Researcher: The target is a bacterial nucleotidyltransferase: MRDPQERLREMPEAITAIERHVHRSKAAFEQDELLQGWFVWNLQIIGEAARALPEDVRVLAPEIEWPRIVGMRNVLVHGYFDIDADIVWDAASRDAPALKPRIEQLLLRLEGQA

The starting antibody Fv, numbered sequentially along each chain, is: VH: QVQLQESGPGLVKPSETLSLTCTVSGFSISDEYLHWVRQAPGKGLEWLGVIASDGFTLYNTPFTSRLTISVDTSKNQFSLKLSSVTAADTAVYYCARMDGYALDHWGQGTLVTVSS VL: EIVLTQSPDFQSVTPKEKVTITCRASQSVDKNLHWYQQKPDQSPKLLIKHVSQSVSGIPSRFSGSGSGTDFTLTINSLEAEDAATYYCQQSFNLPYTFGQGTKLEIK

Co-folded model of the target and the binder:
Amino acid sequence: MRDPQERLREMPEAITAIERHVHRSKAAFEQDELLQGWFVWNLQIIGEAARALPEDVRVLAPEIEWPRIVGMRNVLVHGYFDIDADIVWDAASRDAPALKPRIEQLLLRLEGQA
Amino acid sequence: QVQLQESGPGLVKPSETLSLTCTVSGFSISDEYLHWVRQAPGKGLEWLGVIASDGFTLYNTPFTSRLTISVDTSKNQFSLKLSSVTAADTAVYYCARMDGYALDHWGQGTLVTVSS
Amino acid sequence: EIVLTQSPDFQSVTPKEKVTITCRASQSVDKNLHWYQQKPDQSPKLLIKHVSQSVSGIPSRFSGSGSGTDFTLTINSLEAEDAATYYCQQSFNLPYTFGQGTKLEIK
Repeated sequence: MRDPQERLREMPEAITAIERHVHRSKAAFEQDELLQGWFVWNLQIIGEAARALPEDVRVLAPEIEWPRIVGMRNVLVHGYFDIDADIVWDAASRDAPALKPRIEQLLLRLEGQA
Repeated sequence: QVQLQESGPGLVKPSETLSLTCTVSGFSISDEYLHWVRQAPGKGLEWLGVIASDGFTLYNTPFTSRLTISVDTSKNQFSLKLSSVTAADTAVYYCARMDGYALDHWGQGTLVTVSS
Repeated sequence: EIVLTQSPDFQSVTPKEKVTITCRASQSVDKNLHWYQQKPDQSPKLLIKHVSQSVSGIPSRFSGSGSGTDFTLTINSLEAEDAATYYCQQSFNLPYTFGQGTKLEIK
């Protein structure tokens, strides 16, 4: 069973994976099913990792909107079967990058407590 | 300990469907990703696809019309079906767990031969 | 898709020597490059992840370096049990792709 730090490290890795390709225009994203799948997959990793975090880790970063991050899963399930490109693009291009520094700060807090 | 084990028929006739199961143990499949990779005899490794525990899948482009990957969380099992097989689909098929985007644990592999 | 080209395809090597294997990517993969060892009739085994990160249970004689497009796996003081085929793999994007393999045999 993985420790909380391993779960938390999955989040910035997945955000970075999204950021590699956000510079491609929204129009390019809309024409590339594999890129769409890449974004959906990494957004799902973020949501699942957040959902798996124990409460004693989440309380260390109350500034993070944890229910909203976990809720990305619901968007992704609906979007996969009838994908809404605007929702996926906004999550990938804006919401995930904005989350990254807060997750990195939380990781530093956990490493300092060890 | 983490274990993955592929199983299924070793011989499949051309034009039929290849069907394999990957049984996992030693870890919870919740929040995990499983990849399928194959290796034709004497050849290199070819990535087929990935599945999350909730059934979300992505397939390598040449296989999108023929490949189905699925999961049964109650049985700790993942499945692969490849339809309309030919001799080119003869390979050792592996399932593998992802950790940090690397494939850290692999099954033993199972050889599937496509022959009449 | 990203093509990974390994060099050499085959090398006959002497125990205790230093061996290097290279992997060149057709575009930058940053540090999303991993190395696997496959011994005859066995499944691949992860040796190094993310270019240079160690993997539990792997001997310290295995190390990796590089970034971007050019990567190297190094085996310091080769042992007979290291006879195997070695693969690099990128996780920068999908599909995952592997190098064609480098086979090491003992002289």

Modeller: All structures and binding effects here are model predictions, so experiments might show something different.

Researcher: VH R97 has no steady target contact, and VL S91 only grazes target R20 and W38. How do you rate VH R97S with VL S91M?

Modeller: Most likely neutral, so the starting design remains the reference. Neither new side chain holds a target contact, which may explain the tolerance.

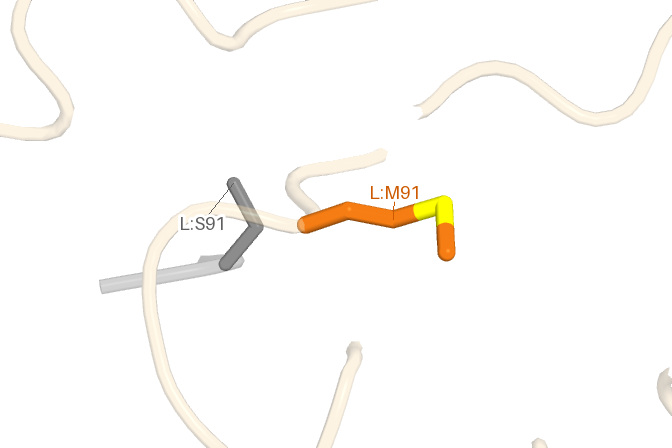
VL S91M, with the old side chain gray and the new one orange; target residues, blue in other close-ups, are too distant to appear. Dashes in these pictures mark polar contacts in a single prediction; the text goes by what most predictions agree on, which may be fewer bonds.

Researcher: VH D31 bonds to target R7 and R51 but sits near the like-charged E48, while VH Y33 packs against target W41 and I45. Does VH D31E/Y33F strengthen or weaken binding?

Modeller: It is predicted to strengthen it, and becomes the reference. VH F33 keeps that packing and adds target Q44, VH E31 makes only glancing contacts, and VH S30 gains a hydrogen bond to target R51. Broader packing or less repulsion could help, but neither substitution is isolated.

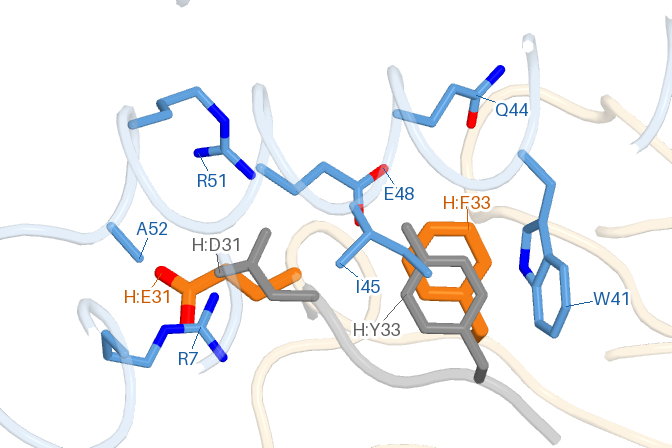
VH D31E/Y33F with target R7, W41, Q44, I45, E48 and R51.

Researcher: VH F56 lies against target V40, W41 and Q44. What is the impact of VH F56I?

Modeller: Negative, most likely. Isoleucine only brushes target Q44, and probably lacks the ring's reach across this helix.

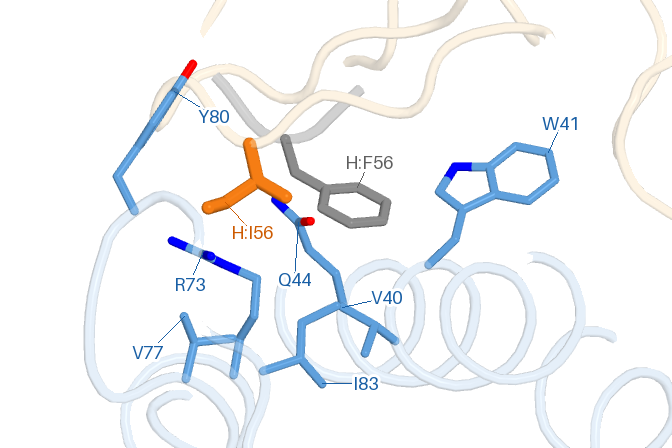
VH F56I with target V40, W41, Q44 and Y80.

Researcher: VH E31 skims target R7, E48 and R51, and VL L94 rests on target W38 and W41. Would VH E31K with VL L94Y mature affinity?

Modeller: No, predicted affinity erodes sharply, and no reliable pose emerges. Lysine might repel the arginines, or tyrosine might crowd the tryptophans.

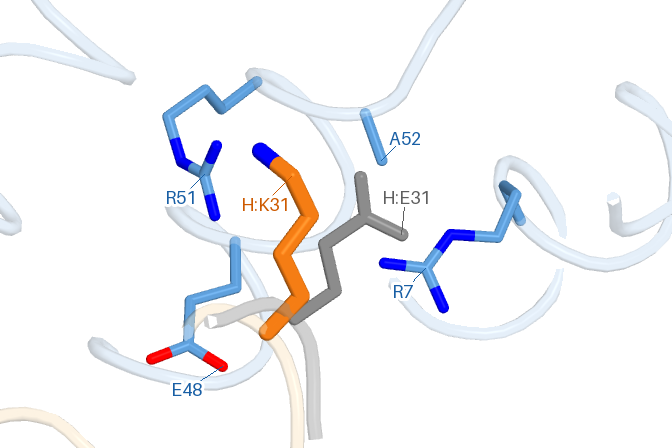
VH E31K, laid onto the reference pose, with target R7, E48 and R51.

Researcher: VH L58 sits against target G37 and W41. Does VH L58Y do anything to binding?

Modeller: Yes, it is predicted to weaken it greatly. The binder cannot be placed confidently; perhaps a spot this close to the helix backbone fits leucine but not a long aromatic side chain.

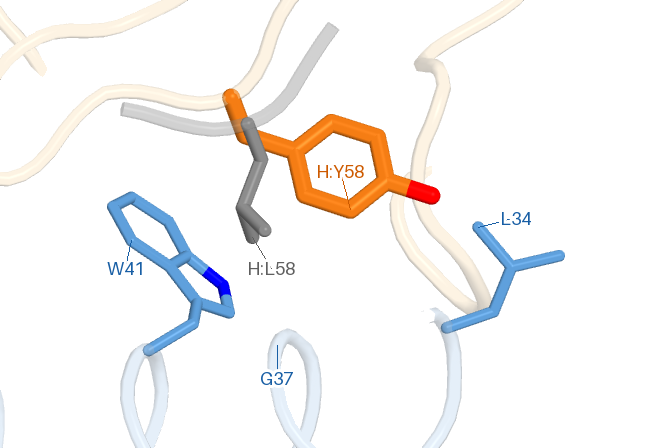
VH L58Y with target L34, G37 and W41.

Researcher: VH S30 hydrogen-bonds to target R51, and VH M98 contacts target W41 and I45. Would VH S30I/M98E hurt binding?

Modeller: Yes, it's predicted to hurt badly, leaving no dependable pose. Burying a charge against hydrophobic residues is a plausible cause, though the serine hydroxyl is lost too.

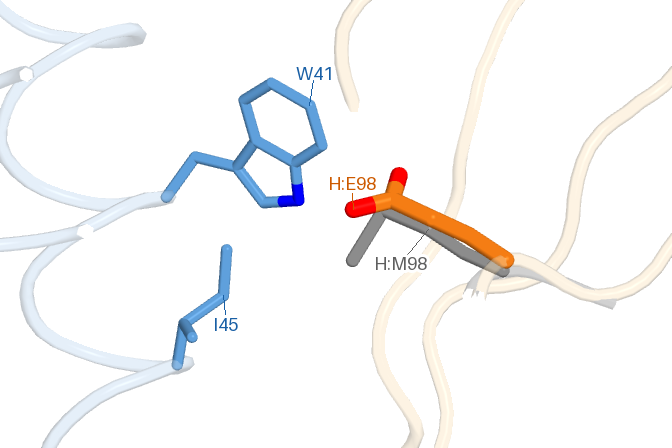
VH M98E, laid onto the reference pose, with target W41 and I45.

Researcher: VH Y101 packs against target E13, W41 and I45 and hydrogen-bonds to N42. How do you rate VH Y101W?

Modeller: Very harmful, most likely, and the binding geometry becomes uncertain. Tryptophan is bulkier and lacks the hydroxyl, so aromatic character alone seems insufficient.

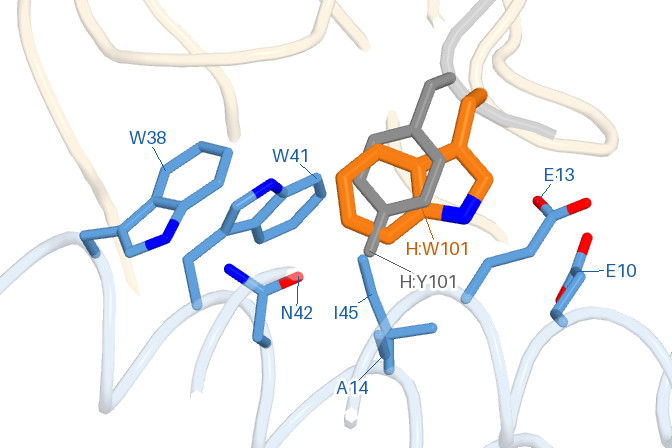
VH Y101W with target E13, W41, N42 and I45.

Researcher: VH S30 bonds to target R51, while VH G100 just reaches target E13. Does VH S30L/G100E strengthen or weaken binding?

Modeller: Neither; predicted binding stays about the same, and the reference stands. VH L30 grazes target R20, and VH E100 has no steady partner. The pose differs, however, so this says little about tolerance in the reference pose.

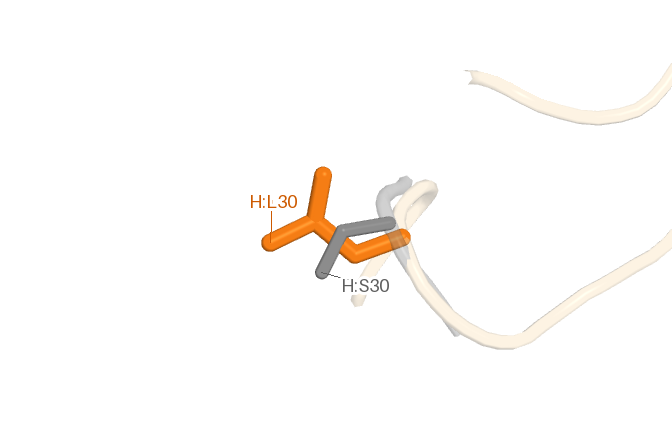
VH S30L, with the old binder laid onto the new pose and no target residue close enough to draw.

Researcher: VH F33 covers target W41, Q44 and I45, and VH D54 brushes target Q44. What is the impact of VH F33Y/D54G?

Modeller: Positive, most likely, and this becomes the reference. VH Y33 packs against target W41 and I45, VH G54 grazes target V77, and VH F56 adds target G37 and Y80. Glycine may let its loop settle better, though its effect cannot be separated from the tyrosine's.

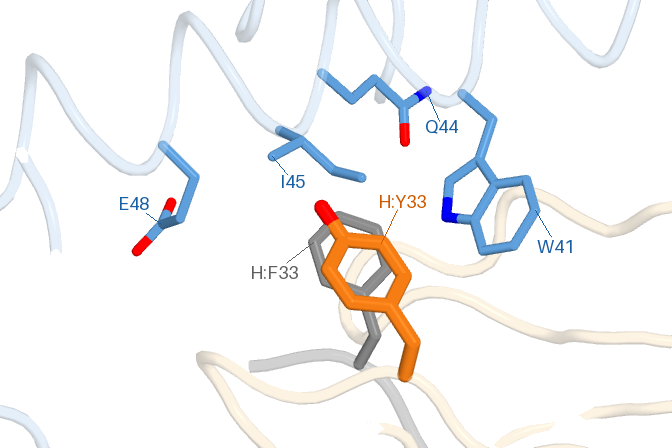
VH F33Y with target W41, Q44, I45 and E48.

Researcher: VH E32 forms a salt bridge with target R2, and VH F56 spans target G37, V40, W41, Q44 and Y80. Would VH E32W/F56Q mature affinity?

Modeller: No, it erodes predicted affinity. VH W32 lies against target R2, while VH Q56 hydrogen-bonds to target Q44 and packs only there and on Y80. That probably fails to repay the lost charge pair and hydrophobic coverage.

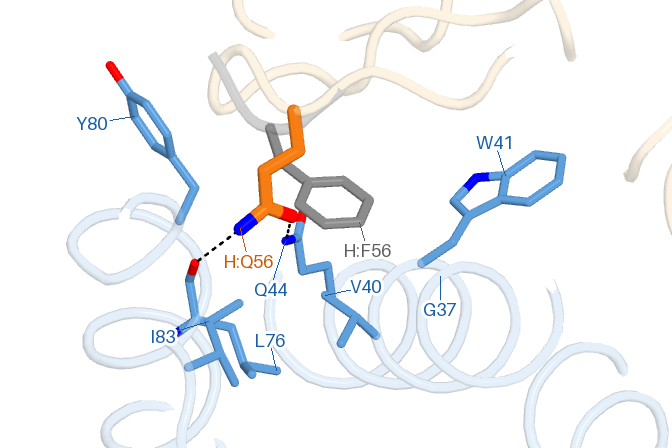
VH F56Q with target G37, V40, W41, Q44 and Y80.

Researcher: VH H35 touches target W41, while VH Y101 bonds to target N42 and rests on I45. Does VH H35F/Y101H affect binding at all?

Modeller: Yes, modelled binding is far weaker. VH F35 still meets target W41, but VH H101 shifts to target W38 and W41, dropping the N42 bond. That loss may matter, as may lost VL contacts with target H21 and W41.

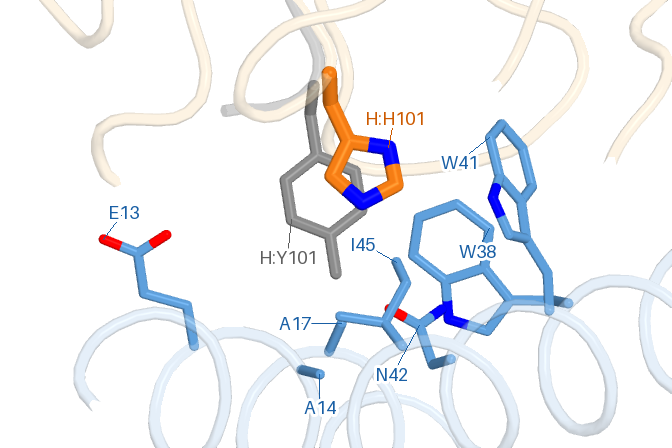
VH Y101H with target W38, W41, N42 and I45.

Researcher: VH S30 now has no steady contact, and VH D99 only skims target R2. Would VH S30Y/D99Q hurt?

Modeller: Yes, it's predicted to hurt. VH Y30 grazes target E48, and VH Q99 grazes target R2, E6 and E10. These contacts don't clearly explain the decline.

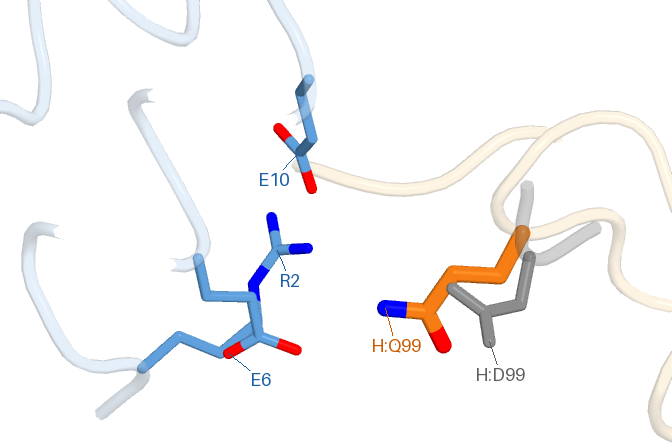
VH D99Q with target R2, E6 and E10.

Researcher: VH E31 now forms salt bridges with target R7 and R51, and VL L94 nestles against target L34, W38 and W41. How do you rate VH E31F with VL L94Y?

Modeller: Very harmful, most likely, with no trustworthy pose. Both variants containing VL L94Y fare badly, but both also remove the VH E31 charge, so either could be responsible.

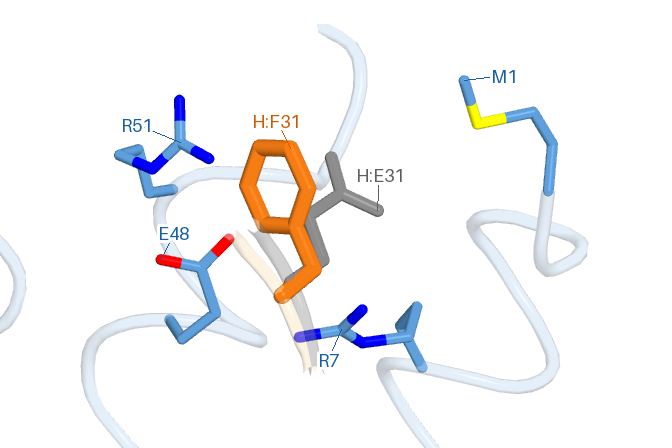
VH E31F, laid onto the reference pose, with target R7, E48 and R51.

Researcher: VL S91 lightly touches target R20 and W38. Does VL S91E strengthen or weaken binding?

Modeller: It is predicted to weaken it severely. Glutamate only grazes the same residues, while VL N32 loses its bond to target R20 and VL F92 its packing on target H21. Since methionine is tolerated in a paired variant, charge seems a likelier problem than size.

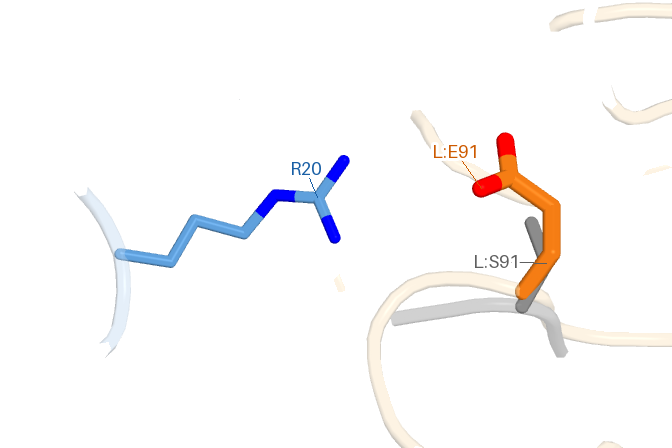
VL S91E with target R20.

Researcher: VH A52 makes only slight contact with target Q44. What is the impact of VH A52I?

Modeller: Positive, most likely, making this the reference. Isoleucine packs against target V40, W41 and Q44, apparently filling space alanine leaves open. VH Y33 and S53 gain hydrogen bonds to target Q44, although VH E32 loses its salt bridge and VH F56 some packing.

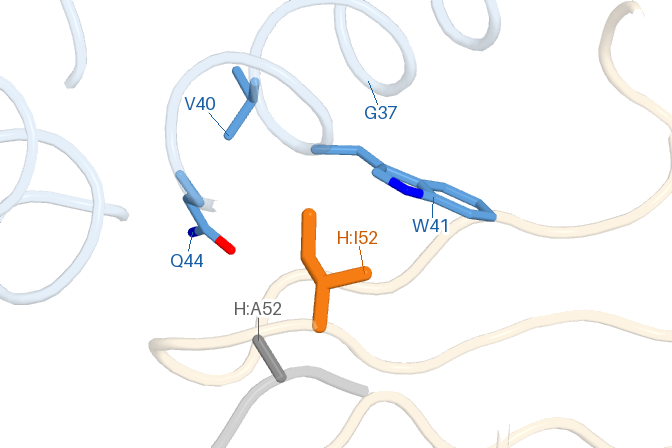
VH A52I with target G37, V40, W41 and Q44.

Researcher: VH D99 forms a salt bridge with target R2, and VH Y101 contacts target W38, W41, N42 and I45. Would VH D99Y/Y101V mature affinity?

Modeller: No, computed affinity falls. VH Y99 packs against target R2 and E6 and hydrogen-bonds to the latter, but VH V101 merely brushes target E13. These peripheral gains probably cannot replace the central tyrosine and the salt bridge.

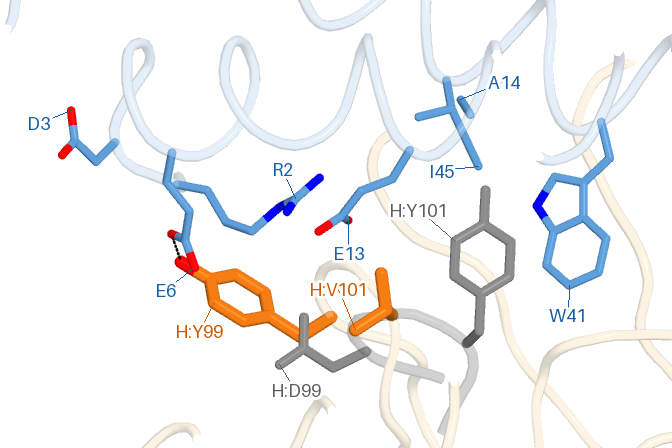
VH D99Y/Y101V with target R2, E6, E13, W41 and I45.

Researcher: VH I52 covers target V40, W41 and Q44, while VL F92 lies on target R20 and H21. Does VH I52F with VL F92E do anything to binding?

Modeller: Yes, it is expected to weaken it. VL E92 keeps the packing and adds a salt bridge to target R20, but VH F52 moves to target E48. The ring may not fit where isoleucine does, though neither substitution is isolated.

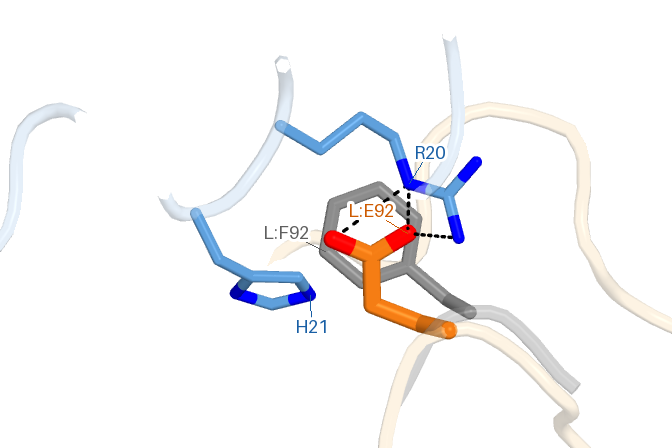
VL F92E with target R20 and H21.

Researcher: Which design ranks highest overall?

Modeller: The one carrying VH D31E/A52I/D54G, predicted to bind far better than the start: VH: QVQLQESGPGLVKPSETLSLTCTVSGFSISEEYLHWVRQAPGKGLEWLGVIISGGFTLYNTPFTSRLTISVDTSKNQFSLKLSSVTAADTAVYYCARMDGYALDHWGQGTLVTVSS VL: EIVLTQSPDFQSVTPKEKVTITCRASQSVDKNLHWYQQKPDQSPKLLIKHVSQSVSGIPSRFSGSGSGTDFTLTINSLEAEDAATYYCQQSFNLPYTFGQGTKLEIK

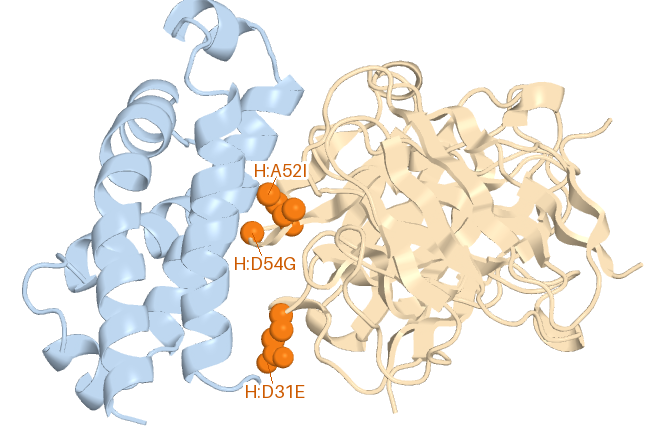
The final complex, with the target pale blue, the binder pale orange and side chains that differ from the start as orange spheres.

Researcher: What does this target want from a binder?

Modeller: The predictions favor a close-fitting, largely hydrophobic surround for target W41, including VH Y33, I52, L58, M98 and Y101 and VL L94. They prefer branched aliphatic side chains at VH 52 and 58, phenylalanine at VH 56, which ends up against target Y80 and I83, and tyrosine at VH 101 to bond with target N42. At the edges, VH D99 pairs with target R2, and VL F92 covers target R20 and H21.

They disfavor tyrosine at VH 58, tryptophan at VH 101, isoleucine at VH 56 and glutamate at VL 91. Paired variants also suggest, less firmly, keeping an acid at VH 31 and glycine at VH 54, and avoiding charge at VH 98 and large rings at VH 52 or VL 94.